# Designing a minibinder against an Akkermansiaceae protein

The target is Plancto ver chp, a verruc/plancto-restricted protein from Akkermansiaceae, or possibly one domain of it.

Target sequence: MEFANCFEDGVELACRKDPRFKADAYDFLRKAMDVATERYACSRSNKHLSAEELYIGCCAHALEEYGPLAKLVLQSWGVRSSEDVGCLVYNLIEVGIFGKQKGDSQDEFAGLPSMEKILDEPYCPEEQDGCRAQG

Starting binder: QNRRERIAAEAAIELLVENGYSRDSAVKLRDKIGSELFAYSMSPDNPIRSTPDLLEFLKSLMQ

All structures and effects on binding here are computed predictions, not measurements.

## Candidate 1: S41A

The binder's S41, in helix 2, rests against the target's P68 and L69. Relative to the starting design, S41A makes the predicted interaction stronger.

A41 keeps both neighbors, and the binder gains contacts from R4 to target E65 and from M42 to target Y66. A methyl group probably suits this nonpolar patch better than a hydroxyl, and alanine also favors a helix. The change is kept.

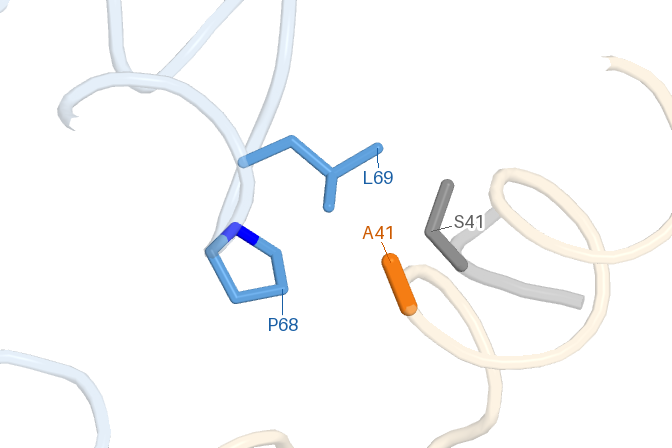
S41A beside target P68 and L69, with the old side chain in gray, the new one in orange and target residues in blue. These views use one predicted model apiece and draw its polar contacts as dashes; some don't hold up in repeat predictions, and the text doesn't count them.

## Candidate 2: N2S and A8V

The binder's N2, in a loop, has no lasting target contact, while A8 in helix 1 just grazes target L69 and V73. Modelled binding shows a gain over the best design so far.

S2 stays clear of the target, but V8 settles against L69. Meanwhile, binder A41 loses target P68 and M42 loses Y66. Valine filling a small hydrophobic gap is the likelier explanation, though neither change is tested alone. Both carry forward.

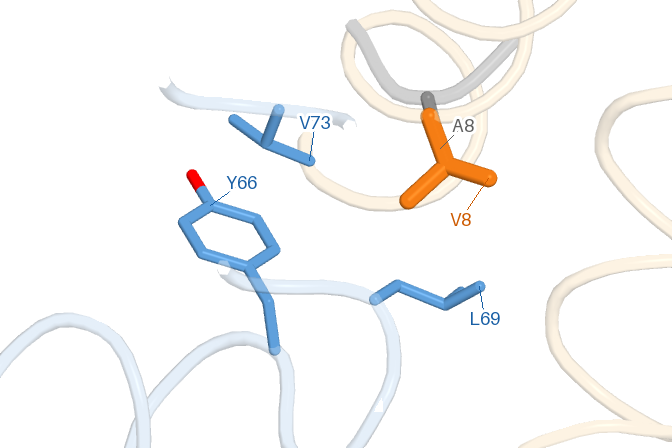
A8V with target Y66, L69 and V73.

## Candidate 3: K28R

K28 lies in the binder's helix 2 and does not engage the target. The variant's predicted affinity is similar to that of the best design so far.

R28 finds no partner either, so exchanging one positive side chain for another here probably matters little. K28 stays.

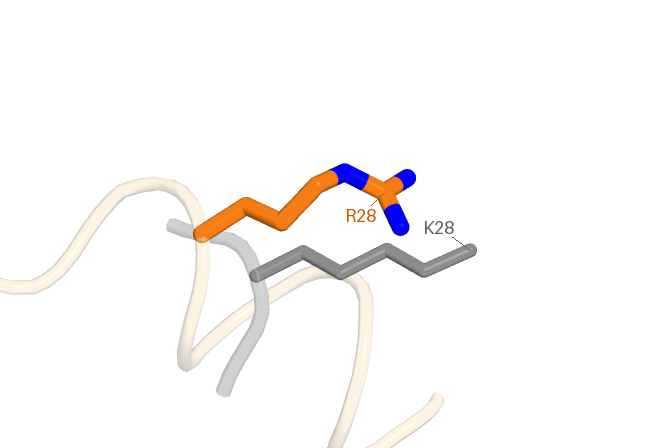
K28R, with no target residue close enough to draw.

## Candidate 4: R4E and F38Y

The binder's R4, in helix 1, hydrogen-bonds to the backbone of target E65 and leans on E65 and Y66. F38, in helix 2, brushes target L69. The model estimates that the pair leaves binding about unchanged.

E4 still touches Y66, but loses the hydrogen bond and puts a negative charge near E65. The hydroxyl of Y38 now bonds to the E65 backbone instead, so a loss and a gain may be cancelling. Neither change is kept.

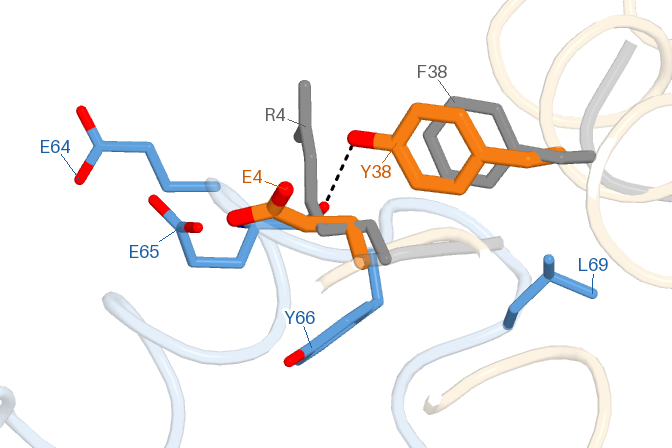
R4E and F38Y with target E64, E65, Y66 and L69.

## Candidate 5: R6K and E18D

R6 and E18 both belong to the binder's helix 1, and neither holds a consistent target contact. Against the best design so far, these changes make the predicted interaction neither stronger nor weaker.

K6 and D18 preserve the charges and likewise stay unpaired, which probably explains the tie. The original residues remain.

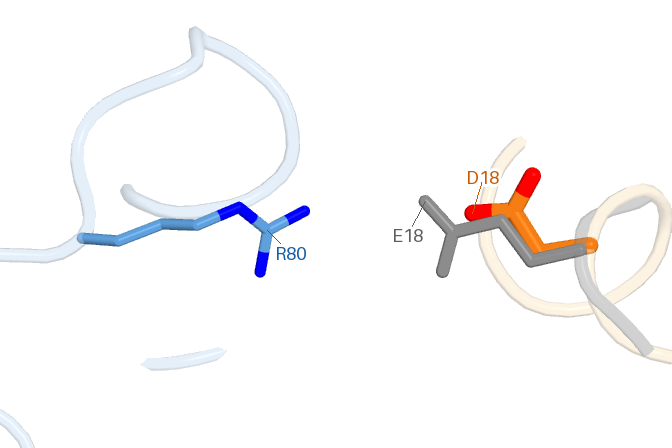
E18D with target R80.

## Candidate 6: M42F and L54A

The binder's M42, in helix 2, only skims target Y66 and P68, while L54 in helix 3 lies against target L72. In modelled binding, the variant gains over the best design so far.

F42 sits against Y66 and G67, whereas A54 hardly reaches L72. Glycine has no side chain, so a flat ring can approach its backbone closely. That fit may outweigh the lost leucine contact, although the two effects are not separated. Both changes are adopted.

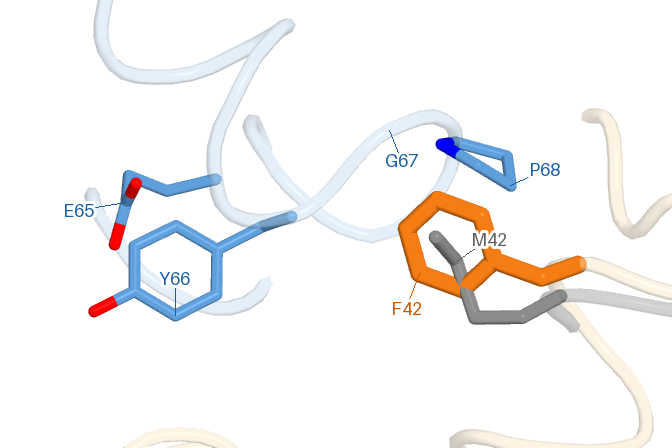
M42F with target E65, Y66, G67 and P68.

## Candidate 7: A41H and R49Y

The binder's A41 is nestled against target P68 and L69, and its loop residue R49 lies along target Y123 and P125. Predicted affinity is far lower than for the best design so far.

The binder shifts on the target. H41 meets G67 and P68 but not L69, Y49 has no stable partner, and binder R4 loses Y66. Histidine may be too bulky for the spot, and tyrosine may be a poor substitute for arginine's long, flexible chain. Both are dropped.

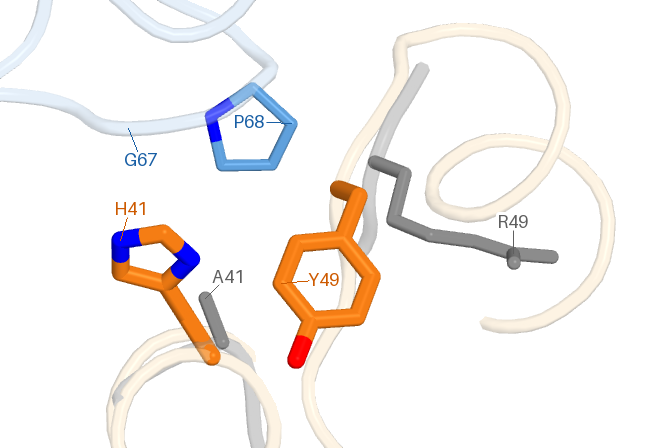
A41H and R49Y with target G67 and P68, the old binder laid onto the new pose.

## Candidate 8: R3M and R49Y

R3, in the binder's helix 1, lightly touches target D24 and D27, while R49 contacts target Y123 and P125. The model estimates that these changes greatly diminish binding.

The variant cannot be placed reliably, so there are no new contacts to interpret. Removing two positive charges may hurt against this acidic target. R49Y is common to this loss and the previous one, which casts suspicion on it without isolating it. Both arginines stay.

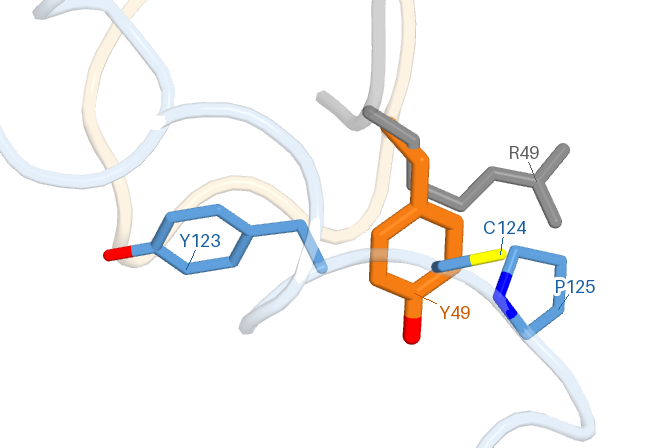
R49Y with target Y123, C124 and P125, the variant laid onto the earlier design's pose.

## Candidate 9: L37P and F42K

Both positions are in the binder's helix 2, where L37 contacts target L69 and F42 covers target Y66 and G67. Relative to the best design so far, the pair makes the predicted interaction much weaker.

The binder is displaced. P37 loses hold of the target, K42 lies against E64 instead, and binder A41 comes off L69. Proline probably disrupts the helix, and lysine lacks the ring's flat surface, so either could be responsible. Neither is retained.

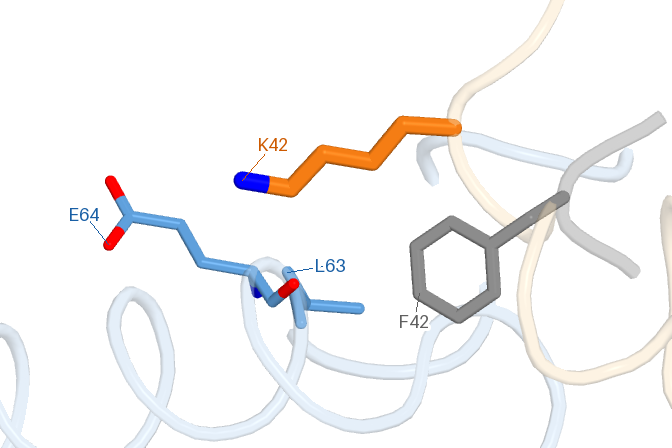
F42K with target L63 and E64, the old binder laid onto the new pose.

## Candidate 10: A26V

A26, in the binder's helix 2, makes no regular contact with the target. Modelled binding shows a large loss relative to the best design so far.

V26 does not engage the target either. Binder R4 trades its backbone hydrogen bond to target E65 for a salt bridge with the same residue, and binder V8 loses a contact with target Y66. These small shifts do not explain so large a drop. The variant is set aside.

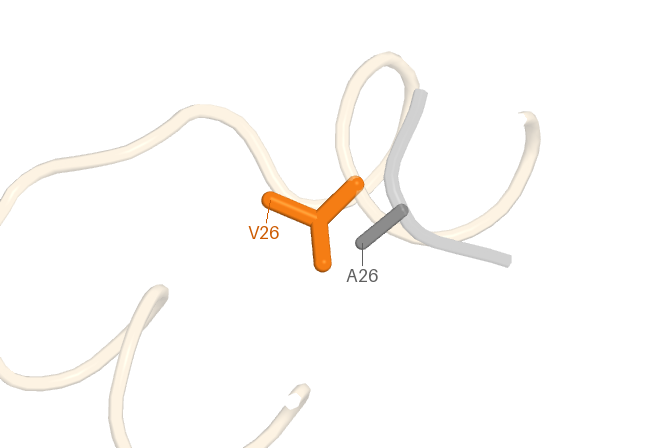
A26V, with no target residue near enough to show.

## Candidate 11: R23E, A26V and T51I

The binder's R23 and A26, in helix 2, are out of steady contact with the target, and T51 in helix 3 grazes target K71. This variant's predicted affinity is higher than that of the best design so far.

E23 and V26 remain unengaged, while I51 fits against K71 and L72. Isoleucine plausibly suits the leucine and the hydrocarbon stem of the lysine, but its contribution is not isolated. Since A26V alone gives a large predicted loss, its effect appears to depend on context. All three changes carry forward.

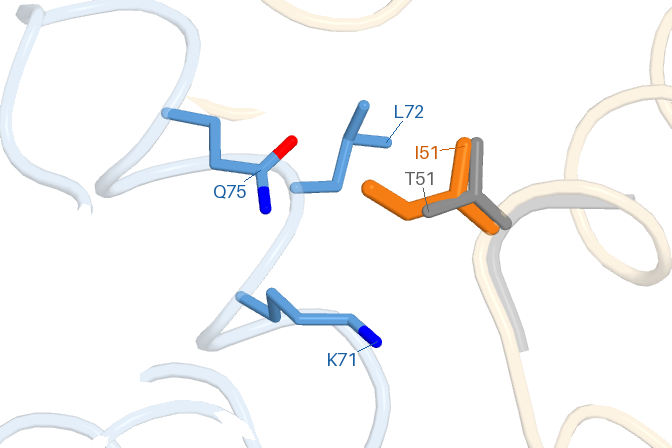
T51I with target K71, L72 and Q75.

## Candidate 12: L15V and N46S

The binder's L15, in helix 1, presses against target L72, and its loop residue N46 brushes target P68. The model estimates that the pair sharply diminishes binding.

V15 scarcely reaches L72, and S46 loses touch with the target. Shorter side chains probably leave gaps, and valine is less suited to a helix than leucine, though the blame cannot be divided. Both changes are discarded.

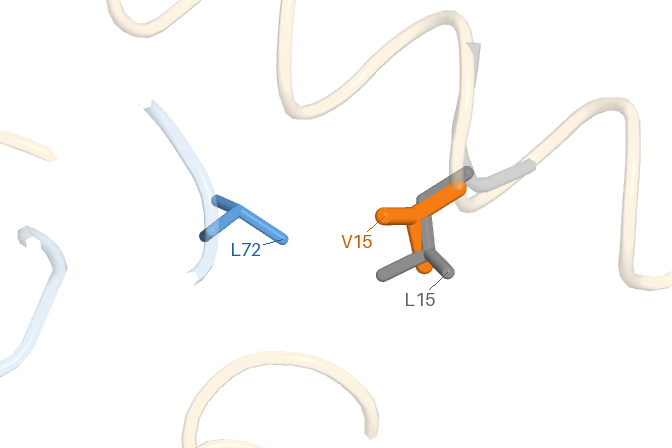
L15V with target L72.

## Candidate 13: V8W and F42W

The binder's V8 contacts target Y66 and L69, and F42 contacts target Y66 and G67. Compared with the best design so far, two tryptophans make the predicted interaction far weaker.

No dependable binding arrangement emerges. Both positions border Y66, so one or both large rings may overcrowd an area that valine and phenylalanine already fill. V8 and F42 remain.

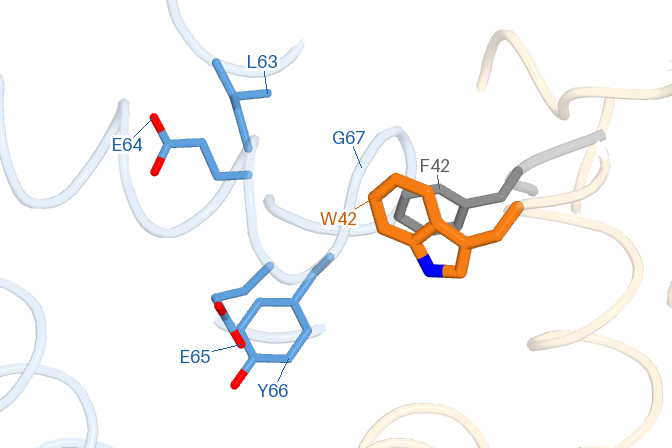
F42W with target L63, E64, E65, Y66 and G67.

## Candidate 14: I48G and R49E

In the binder's loop before helix 3, I48 lightly touches target P68 and L69, and R49 rests on target Y123. In modelled binding, the result is a large loss against the best design so far.

The model is again unsure where the binder sits. Glycine may loosen the loop and removes a hydrophobic side chain, while glutamate reverses the charge near an acidic stretch of the target. Either could matter, and neither is kept.

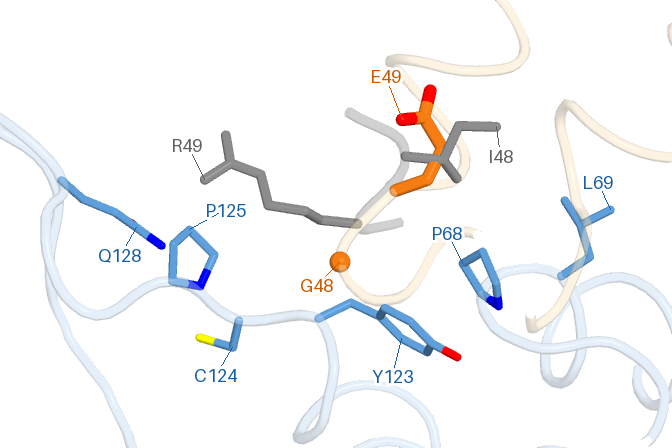
R49E and I48G with target P68, L69, Y123, C124, P125 and Q128, the variant laid onto the earlier design's pose.

## Candidate 15: E56A

E56, in the binder's helix 3, has no persistent target contact. The variant's predicted affinity is about level with the best design so far.

A56 has none either. A salt bridge appears between binder R6 and target D24, but brings no evident benefit. E56 stays.

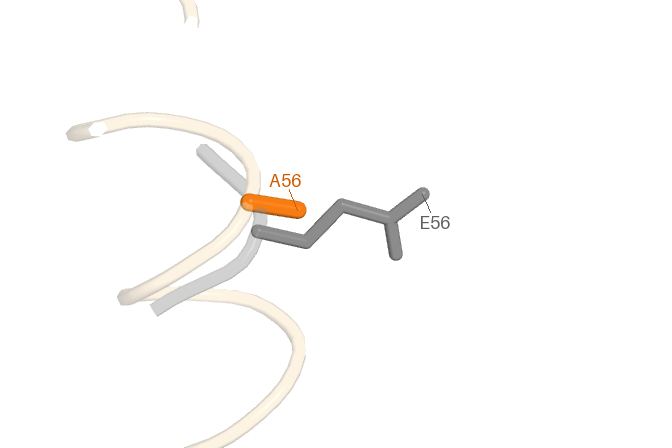
E56A, with no target residue within drawing range.

## Candidate 16: F38M and P47T

The binder's F38 skims target E65 and L69, and its loop residue P47 does not engage the target. The model estimates that the pair boosts binding over the best design so far.

M38 makes the same light contacts and T47 stays unengaged, but binder I48 now settles onto target L69. Losing the proline may let the loop adjust, or flexible methionine may make room. Both changes are kept.

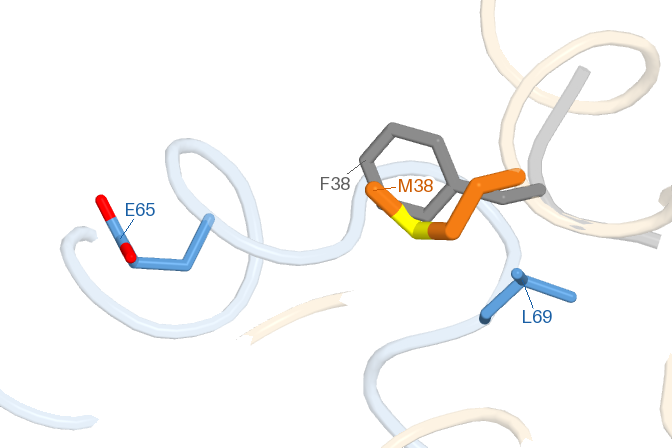
F38M with target E65 and L69.

## The final design

Candidate 16 is the overall best, with a confidently modelled interface and much stronger predicted binding than the start. It carries N2S, A8V, R23E, A26V, F38M, S41A, M42F, P47T, T51I and L54A.

Final sequence: QSRRERIVAEAAIELLVENGYSEDSVVKLRDKIGSELMAYAFSPDNTIRSIPDALEFLKSLMQ

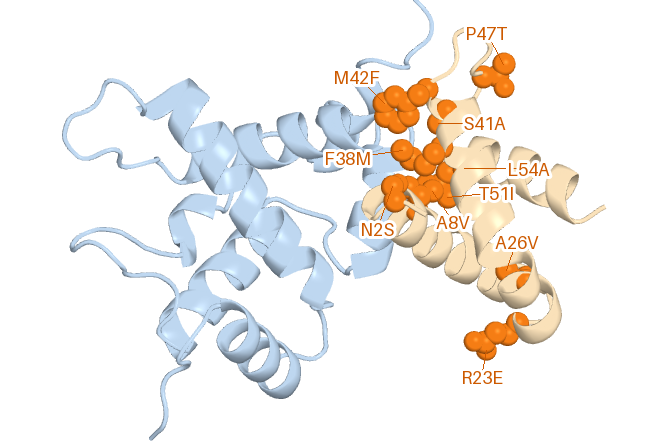
The final complex, with the target in pale blue, the binder in pale orange and side chains that differ from the start as orange spheres.

## What this target wants from a binder

The predictions favor closely fitted hydrophobic side chains over the target's surface from Y66 to W77. In binder helix 1, I7 meets Y66, V73 and W77, V8 meets Y66 and L69, A11 meets L72 and V73, and L15 reaches L72. Helix 2 supplies L37 against L69, a small alanine at 41 against P68 and L69, and a phenylalanine ring at 42 over Y66 and G67. Binder I48 and I51 extend the cover to L69, K71 and L72.

Around this core, the favored design keeps charged residues. Binder R3 forms salt bridges with target D24 and D27, despite the nearby positive K31, and binder E14 pairs with target K22. Binder R4 bonds to the E65 backbone, though it can be replaced at little predicted cost alongside F38Y. Binder R49 lies along target Y123 and P125, and every variant replacing it is predicted to bind far worse, always with a second change present.

The predictions argue against bulk at binder positions 8 and 41, tryptophan or lysine at 42, proline at 37, and trimming 15, 46 or 48. These warnings come from paired changes, so each is provisional. Conservative swaps away from the interface mostly do little, but A26V shows that even a residue without target contacts needs checking in its actual sequence context.